# A minibinder against the β-sheet of a Megasphaera N-acetyltransferase

A phenylalanine stood out from a β-strand of the target, an N-acetyltransferase from Megasphaera, on a face it shared with a valine and several acidic residues. All structures and changes in binding described here came from prediction, and none from measurement.

Target sequence: MNLQYSPNKIWIENEEGKTVGEVDFFQDEQGDYDIVHTEVDDSMRGQGAAGRLVQAAADYIRSTGHQTKASCSYASRWFMRHKDYSDVYLP

Starting minibinder, 92 residues: DRLAAARASYRRILRLARRGEPSNAEILRLLAEEFERHFGHKRAYVAHIRRDAARPPSRRTLRRYLQFMLSQVEPGRTPSAELERQLRELAQ

Co-folded model of the target and the binder:
């Protein structure tokens, strides 16, 4: 599963180039983030793709030296389950 | 089709923003409306945009939203060099 990166989105494409999973995050003027969307196509069910996407976003955000809120409910619950990312998460 | 309609909408709003009328808050509300029309399933993001539109946003914030929205609908998932120039000028 190869992740594609941009400043505001991480996503997965299938072999046909169709986006089948994504996590969207907005960076404010102070440099901190808000993870605002997580979406995984039904074809990716059972592969842990949503969790991998949120973790990739969290790792990316950590690499910038900034932190993130999680307005997306999936991402919010993910951070509650992954306390080793408490350095990144702004509850 | 839907992506083309969204692209046309966001480019139109960028032109309005560059002219400076209407206000930044009104521009962001227009963006929220068009974003919700085309990507309304992204509910938390729609809510995020609308919260920011309740207060006068800076031009930098407006650029960041427009850049994100245009990247969703432009070929190659990034704005063209011309659109990037227009976005940079907006934030000045």
């Amino acid at each position: 599963m190869n992740l594609q990166y941009s400043p505001n989105k991480i996503w997965i494409e299938n072999e046909e180039g169709k986006t089948v999973g994504e996590v969207d995050f907005f960076q404010d003027e102070q440099g901190d983030y808000d993870i605002v969307h997580t979406e995984v196509d039904d074809s990716m069910r059972g592969q842990g793709a949503a969790g991998r996407l949120v973790q990739a976003a969290a790792d990316y955000i950590r690499s910038t030296g900034h932190q993130t809120k999680a307005s997306c409910s999936y991402a919010s619950r993910w951070f509650m389950r992954h306390k080793d990312y408490s350095d990144v998460y702004l509850p | 089709d839907r992506l083309a309609a969204a692209r046309a909408s966001y480019r139109r709003i960028l032109r309005l923003a560059r002219r400076g009328e209407p206000s930044n808050a009104e521009i962001l509300r227009l963006l929220a409306e068009e974003f919700e029309r085309h990507f309304g399933h992204k509910r938390a993001y729609v809510a995020h945009i609308r919260r920011d539109a309740a207060r006068p946003p800076s031009r930098r914030t407006l650029r960041r939203y427009l850049q994100f929205m245009l990247s969703q609908v432009e070929p190659g998932r990034t704005p063209s060099a011309e659109l990037e120039r227009q976005l940079r000028e907006l934030a000045q």

That phenylalanine, target F26, lay against binder H48 on helix 3 and binder R64 and Y65 on helix 4. Each new design was made from the best design so far, and its mutations were carried forward only where stated.

## Helix 3 and the loop before it

The first design combined K42→H and A44→E, and it was predicted to be very harmful. From the loop, K42 had formed salt bridges with target E22 and D24 and leaned on H37, while A44 on helix 3 had fitted against target V36 and S71. The variant could not be placed reliably, so its contacts were unknown. Trading a positive charge for a negative one near acidic residues may have been costly, but the two mutations were not separated.

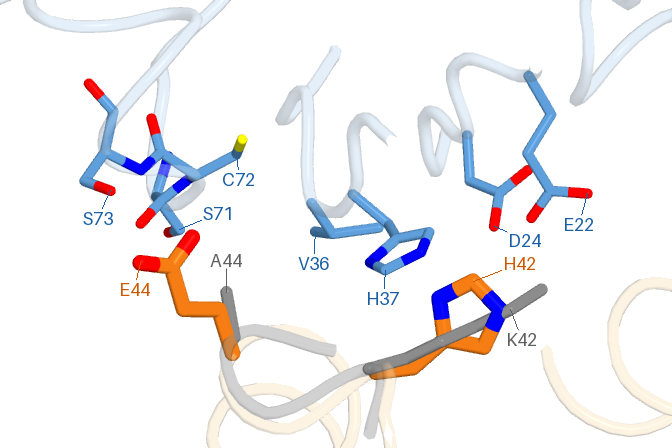
K42→H and A44→E overlaid on the earlier pose, with old side chains gray, new ones orange, and target residues including E22, D24 and V36 blue. Here and below, any dashes link polar atoms that lie close in one sampled model; some don't hold up in repeat predictions, and the text doesn't count them.

Y45→E, on helix 3, scored far below the starting design. The tyrosine had rested on target V36, with a hydrogen bond between their backbones. No dependable binding mode emerged for the glutamate, whose charge was probably a poor match for the valine's nonpolar surface.

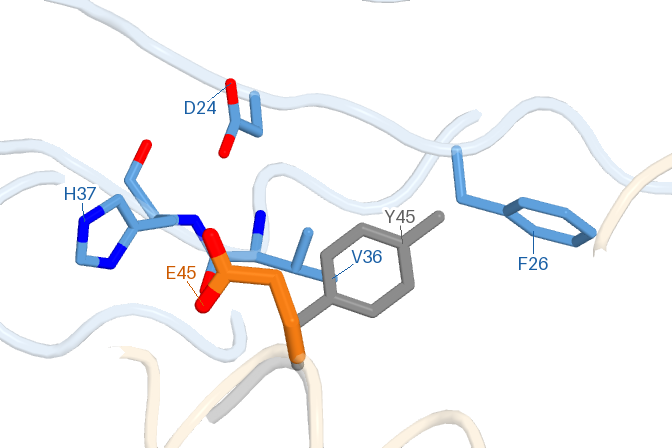
Y45→E overlaid on the earlier pose, near target D24, F26, V36 and H37.

## Along helix 4

R60→N was predicted to be strongly deleterious. Early in helix 4, R60 had lain against target E29. Asparagine is shorter and uncharged, so it may have lost both reach and attraction to this acidic loop, although the modelled complex was too uncertain to confirm that.

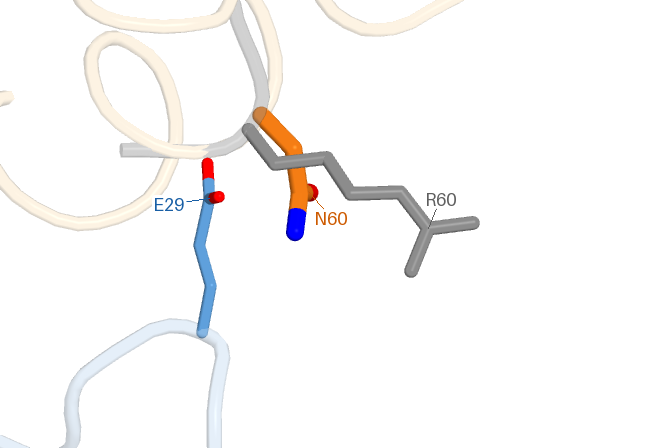
R60→N beside target E29.

Farther along the helix, Q72→P also scored far below the start. The glutamine had hydrogen-bonded to target K9, and the variant had no convincing placement. Proline cannot make that side-chain bond and lacks the backbone NH a helix relies on, so it plausibly distorted helix 4 as well.

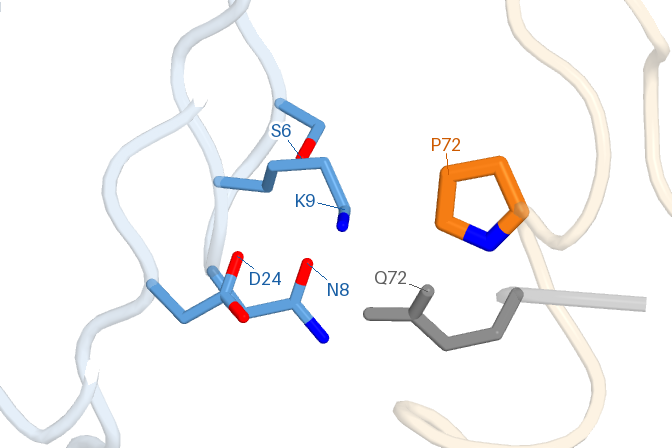
Q72→P overlaid on the earlier pose, near target S6, N8, K9 and D24.

At the same position, Q72→K was predicted to be harmful, though less so than proline. Its contacts were likewise unresolved. Lysine suits a helix, which may explain the smaller loss, but it would replace a hydrogen-bond partner of target K9 with a like charge.

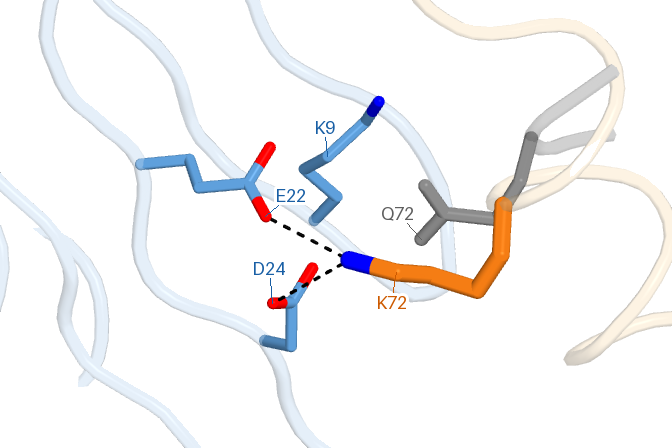
Q72→K with target K9, E22 and D24.

The design carrying R64→H was predicted to be severely damaged as a binder. R64 had reached from helix 4 onto the ring of target F26, whereas the histidine variant settled into no trustworthy position. A rigid imidazole may have fitted that space badly, but there were no contacts to show it.

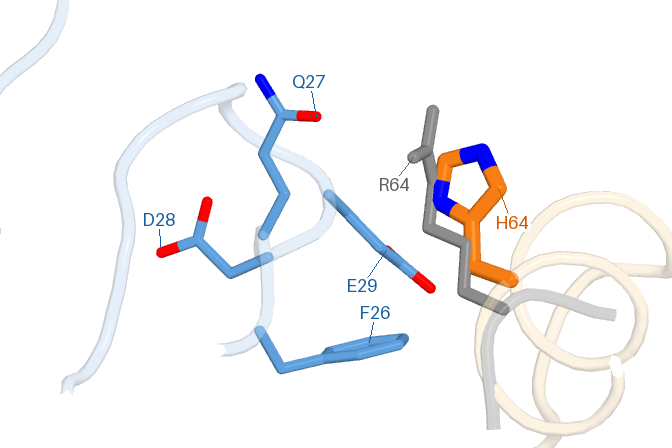
R64→H with target F26, Q27, D28 and E29.

## The acidic patch and the neighboring valine

In the loop before helix 3, K42→Q scored far below the starting design. Glutamine remains polar but cannot form the lysine's salt bridges with target E22 and D24. With the new complex poorly defined, the likeliest reading was that these acids favored a full positive charge, despite the nearby target K9.

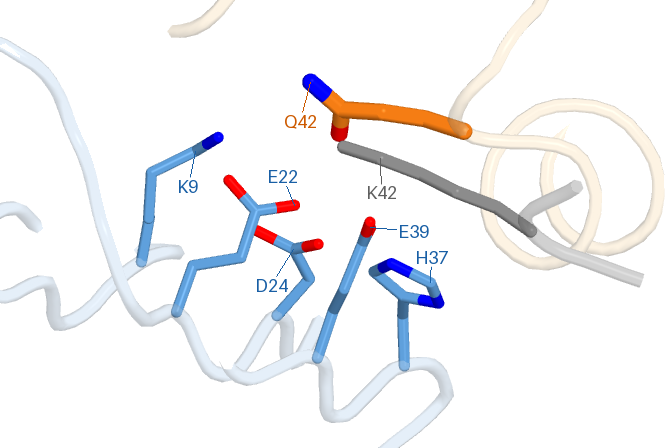
K42→Q among target K9, E22, D24 and H37.

K42→M was predicted to be highly deleterious too, and its placement was uncertain. Methionine offers a long, flexible chain that could in principle lie on target H37 as lysine had. The result suggested that shape without charge was not enough here.

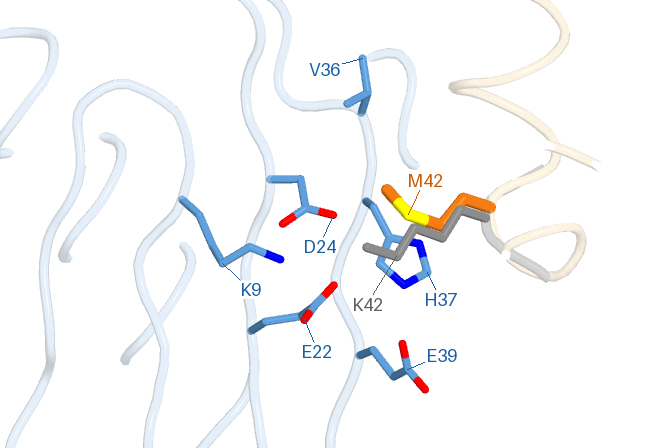
K42→M overlaid on the earlier pose, near target E22, D24 and H37.

On helix 3, A44→G scored below the start. It removed the methyl group that had touched target V36 and S71, and no reliable arrangement of the chains remained. Lost packing and glycine's tendency to loosen a helix were both possible causes.

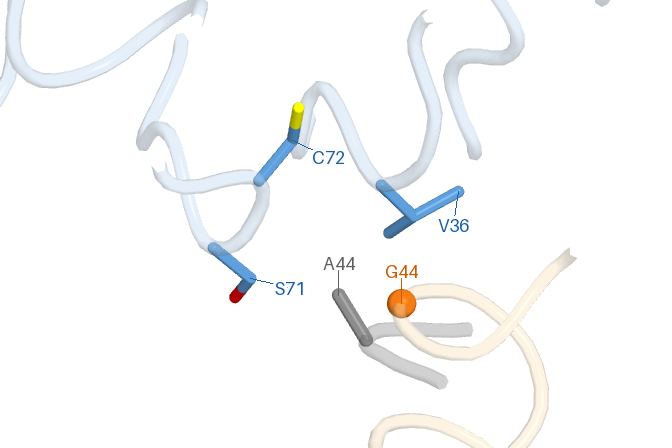
A44→G overlaid on the earlier pose, near target V36, S71 and C72.

Together, K42→Y and H48→L were predicted to be very damaging. Tyrosine lacked the charge that had paired with target E22 and D24. H48 had contacted target F26 and V36 and hydrogen-bonded to D34, a bond leucine cannot make. The new contacts could not be read, and because losing K42 alone had already been so costly, the design said little about leucine.

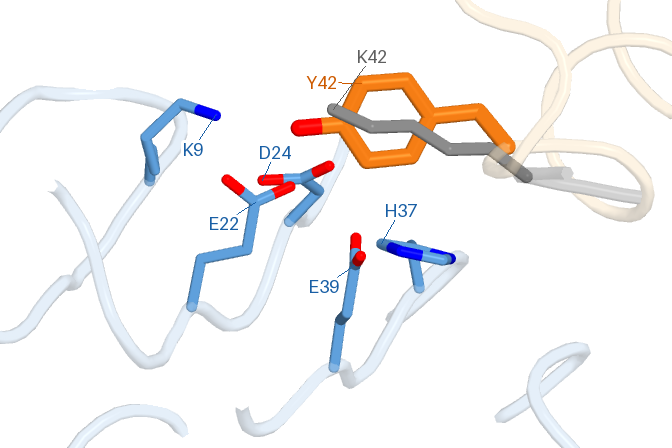
K42→Y overlaid on the earlier pose, near target E22, D24 and H37.

## Helix 4 and the turn at target N8

Binder S71→D was predicted to be strongly beneficial. This helix 4 serine had made no lasting contact with the target. The aspartate hydrogen-bonded to target S6 and to the backbone of N8, and also nestled against N8. A carboxylate is a good acceptor for hydroxyl and backbone NH groups, and it probably anchored the helix at this turn.

Elsewhere, binder F68 gained packing with target F25 and F26, and binder R64 bonded to the backbone of target D28. Binder H48 left target V36, and binder R77 moved away from target W11 and the like-charged K9. This became the best design so far, and D71 was carried forward.

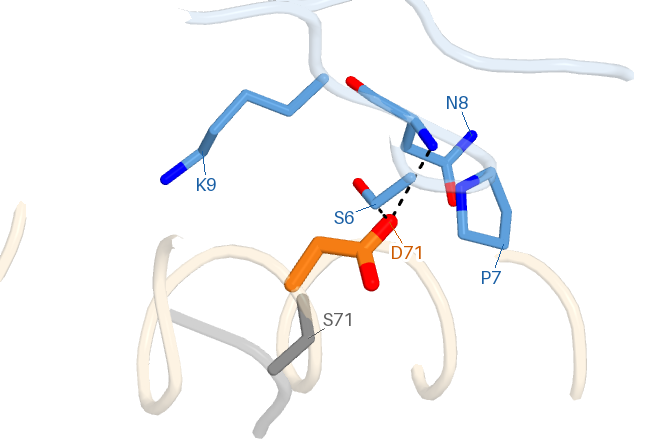
Binder S71→D with target S6, P7, N8 and K9.

One helical turn earlier, F68→L scored below the D71 design. The phenylalanine had spread across target N8, D24, F25, F26 and V36, with a backbone hydrogen bond to N8. Leucine reached only N8 and F26. Among other shifts, binder R60 and R64 lost their packing with target E29 and F26, respectively. A smaller hydrophobic side chain apparently could not cover the sheet as the flat ring had.

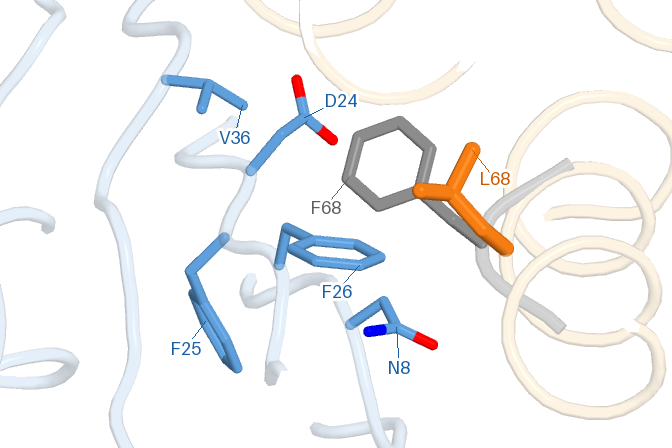
F68→L with target N8, D24, F25, F26 and V36.

F68→S was likewise predicted to be harmful relative to the D71 design. Serine hydrogen-bonded to target N8 and touched N8 and F26, but gave up D24, F25 and V36. Binder Y45 and I49 picked up some packing, while R60 and R64 again lost theirs. Since a polar and a nonpolar replacement both fell short, the ring's breadth seemed to be what mattered, and F68 stayed.

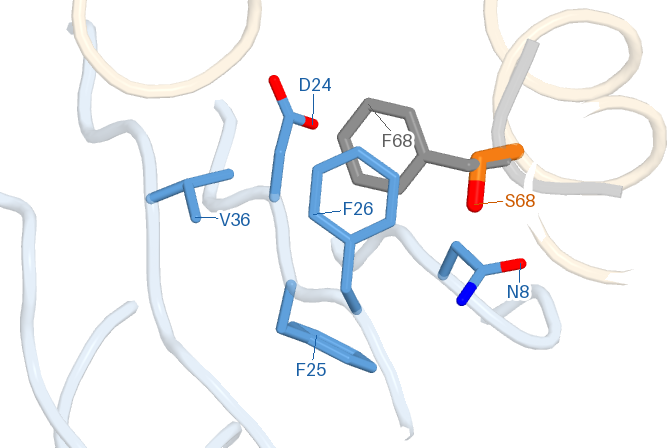
F68→S with target N8, D24, F25, F26 and V36.

## Around target F26 and D34

On helix 3, H48→R scored far above the best design so far. In the D71 design, histidine had simply rested against target F26 and D34. Arginine kept the F26 contact and formed a salt bridge with D34. Its long stem and charged tip suit an aromatic ring beside an acid, and this presumably outweighed the approach to positive target K69. Binder R77 also gained a hydrogen bond and packing with target Q4, while binder T61 lost a backbone hydrogen bond with target E29. R48 was kept alongside D71.

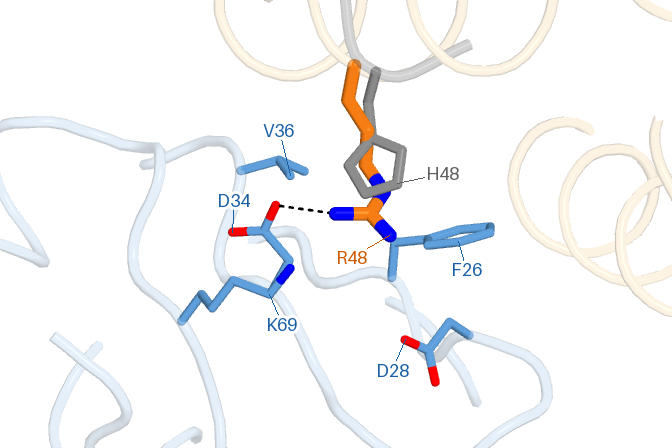
H48→R with target F26, D34, V36 and K69.

The next design paired Y45→M on helix 3 with R64→N on helix 4, and the pair was predicted to be advantageous. Methionine lay on target F26 and V36, as tyrosine had in the preceding design. R64 had stretched along target F26 through E29. The shorter asparagine kept only the F26 contact and a hydrogen bond to the backbone of target Q27, and binder Q67 gained a bond to target N8. These contacts did not clearly explain the gain, and neither mutation could be credited alone. Both were carried forward.

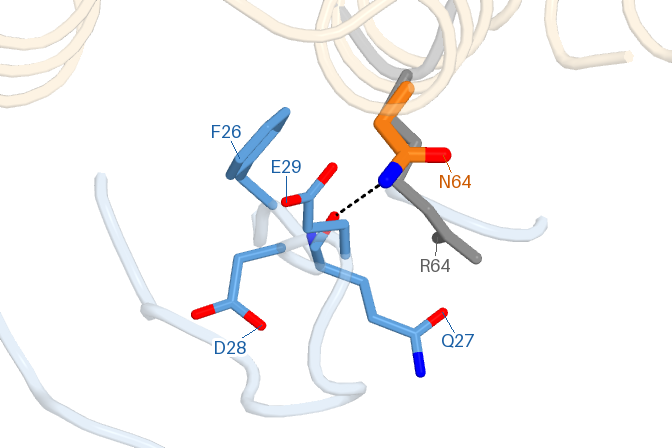
R64→N with target F26, Q27, D28 and E29.

## Helix 4 and the C-terminus

V73→A on helix 4 and Q92→R at the end of the chain were together predicted to be neutral. Neither position had a persistent target contact before or after, which was consistent with that result. The mutations were not adopted.

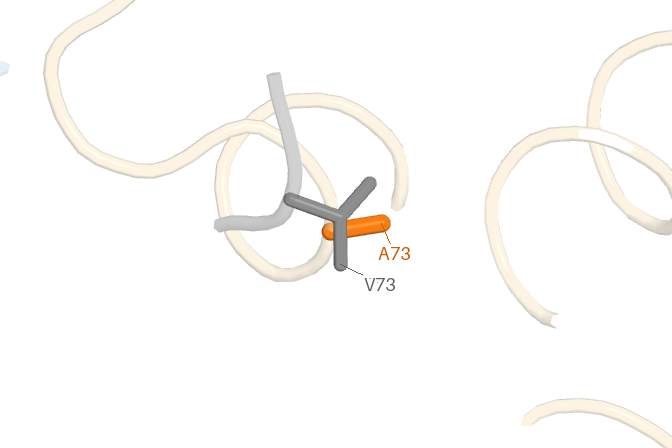
V73→A, with no target residue near enough to be drawn.

## The whole interface

The best design overall carried Y45→M, H48→R, R64→N and S71→D. It scored far above the starting design, and its interface was modelled with confidence.

Final sequence: DRLAAARASYRRILRLARRGEPSNAEILRLLAEEFERHFGHKRAMVARIRRDAARPPSRRTLRNYLQFMLDQVEPGRTPSAELERQLRELAQ

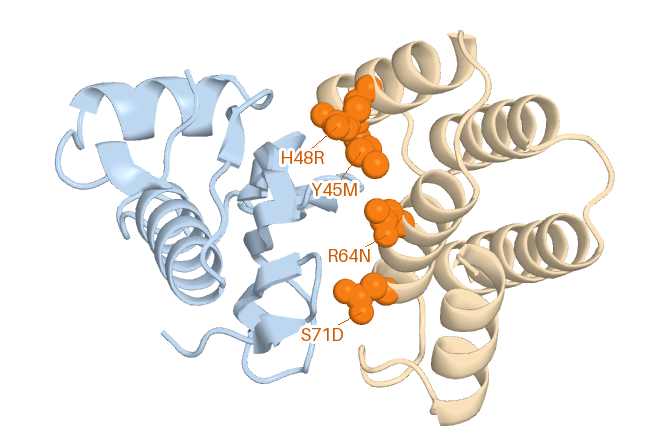
The final complex, with the target pale blue, the binder pale orange, and side chains that differ from the start as orange spheres.

The predictions favored a binder that covered target F26 and V36 with nonpolar surface: a broad aromatic ring at binder position 68, methionine or tyrosine at 45, and alanine at 44. Around that center they favored positive charges facing the target's acids, with lysine at 42 for E22 and D24, arginine at 48 for D34, and arginine at 60 beside E29. Near the target's S6 to K9 turn they preferred hydrogen-bond acceptors, aspartate at binder position 71 and glutamine at 72. Position 64 accommodated arginine, or asparagine in the company of M45.

The predictions disfavored removing the charge at 42 or 60, shrinking the side chain at 68, and placing glutamate at 45, histidine at 64 or lysine at 72. They also argued against the helix-weakening residues glycine at 44 and proline at 72.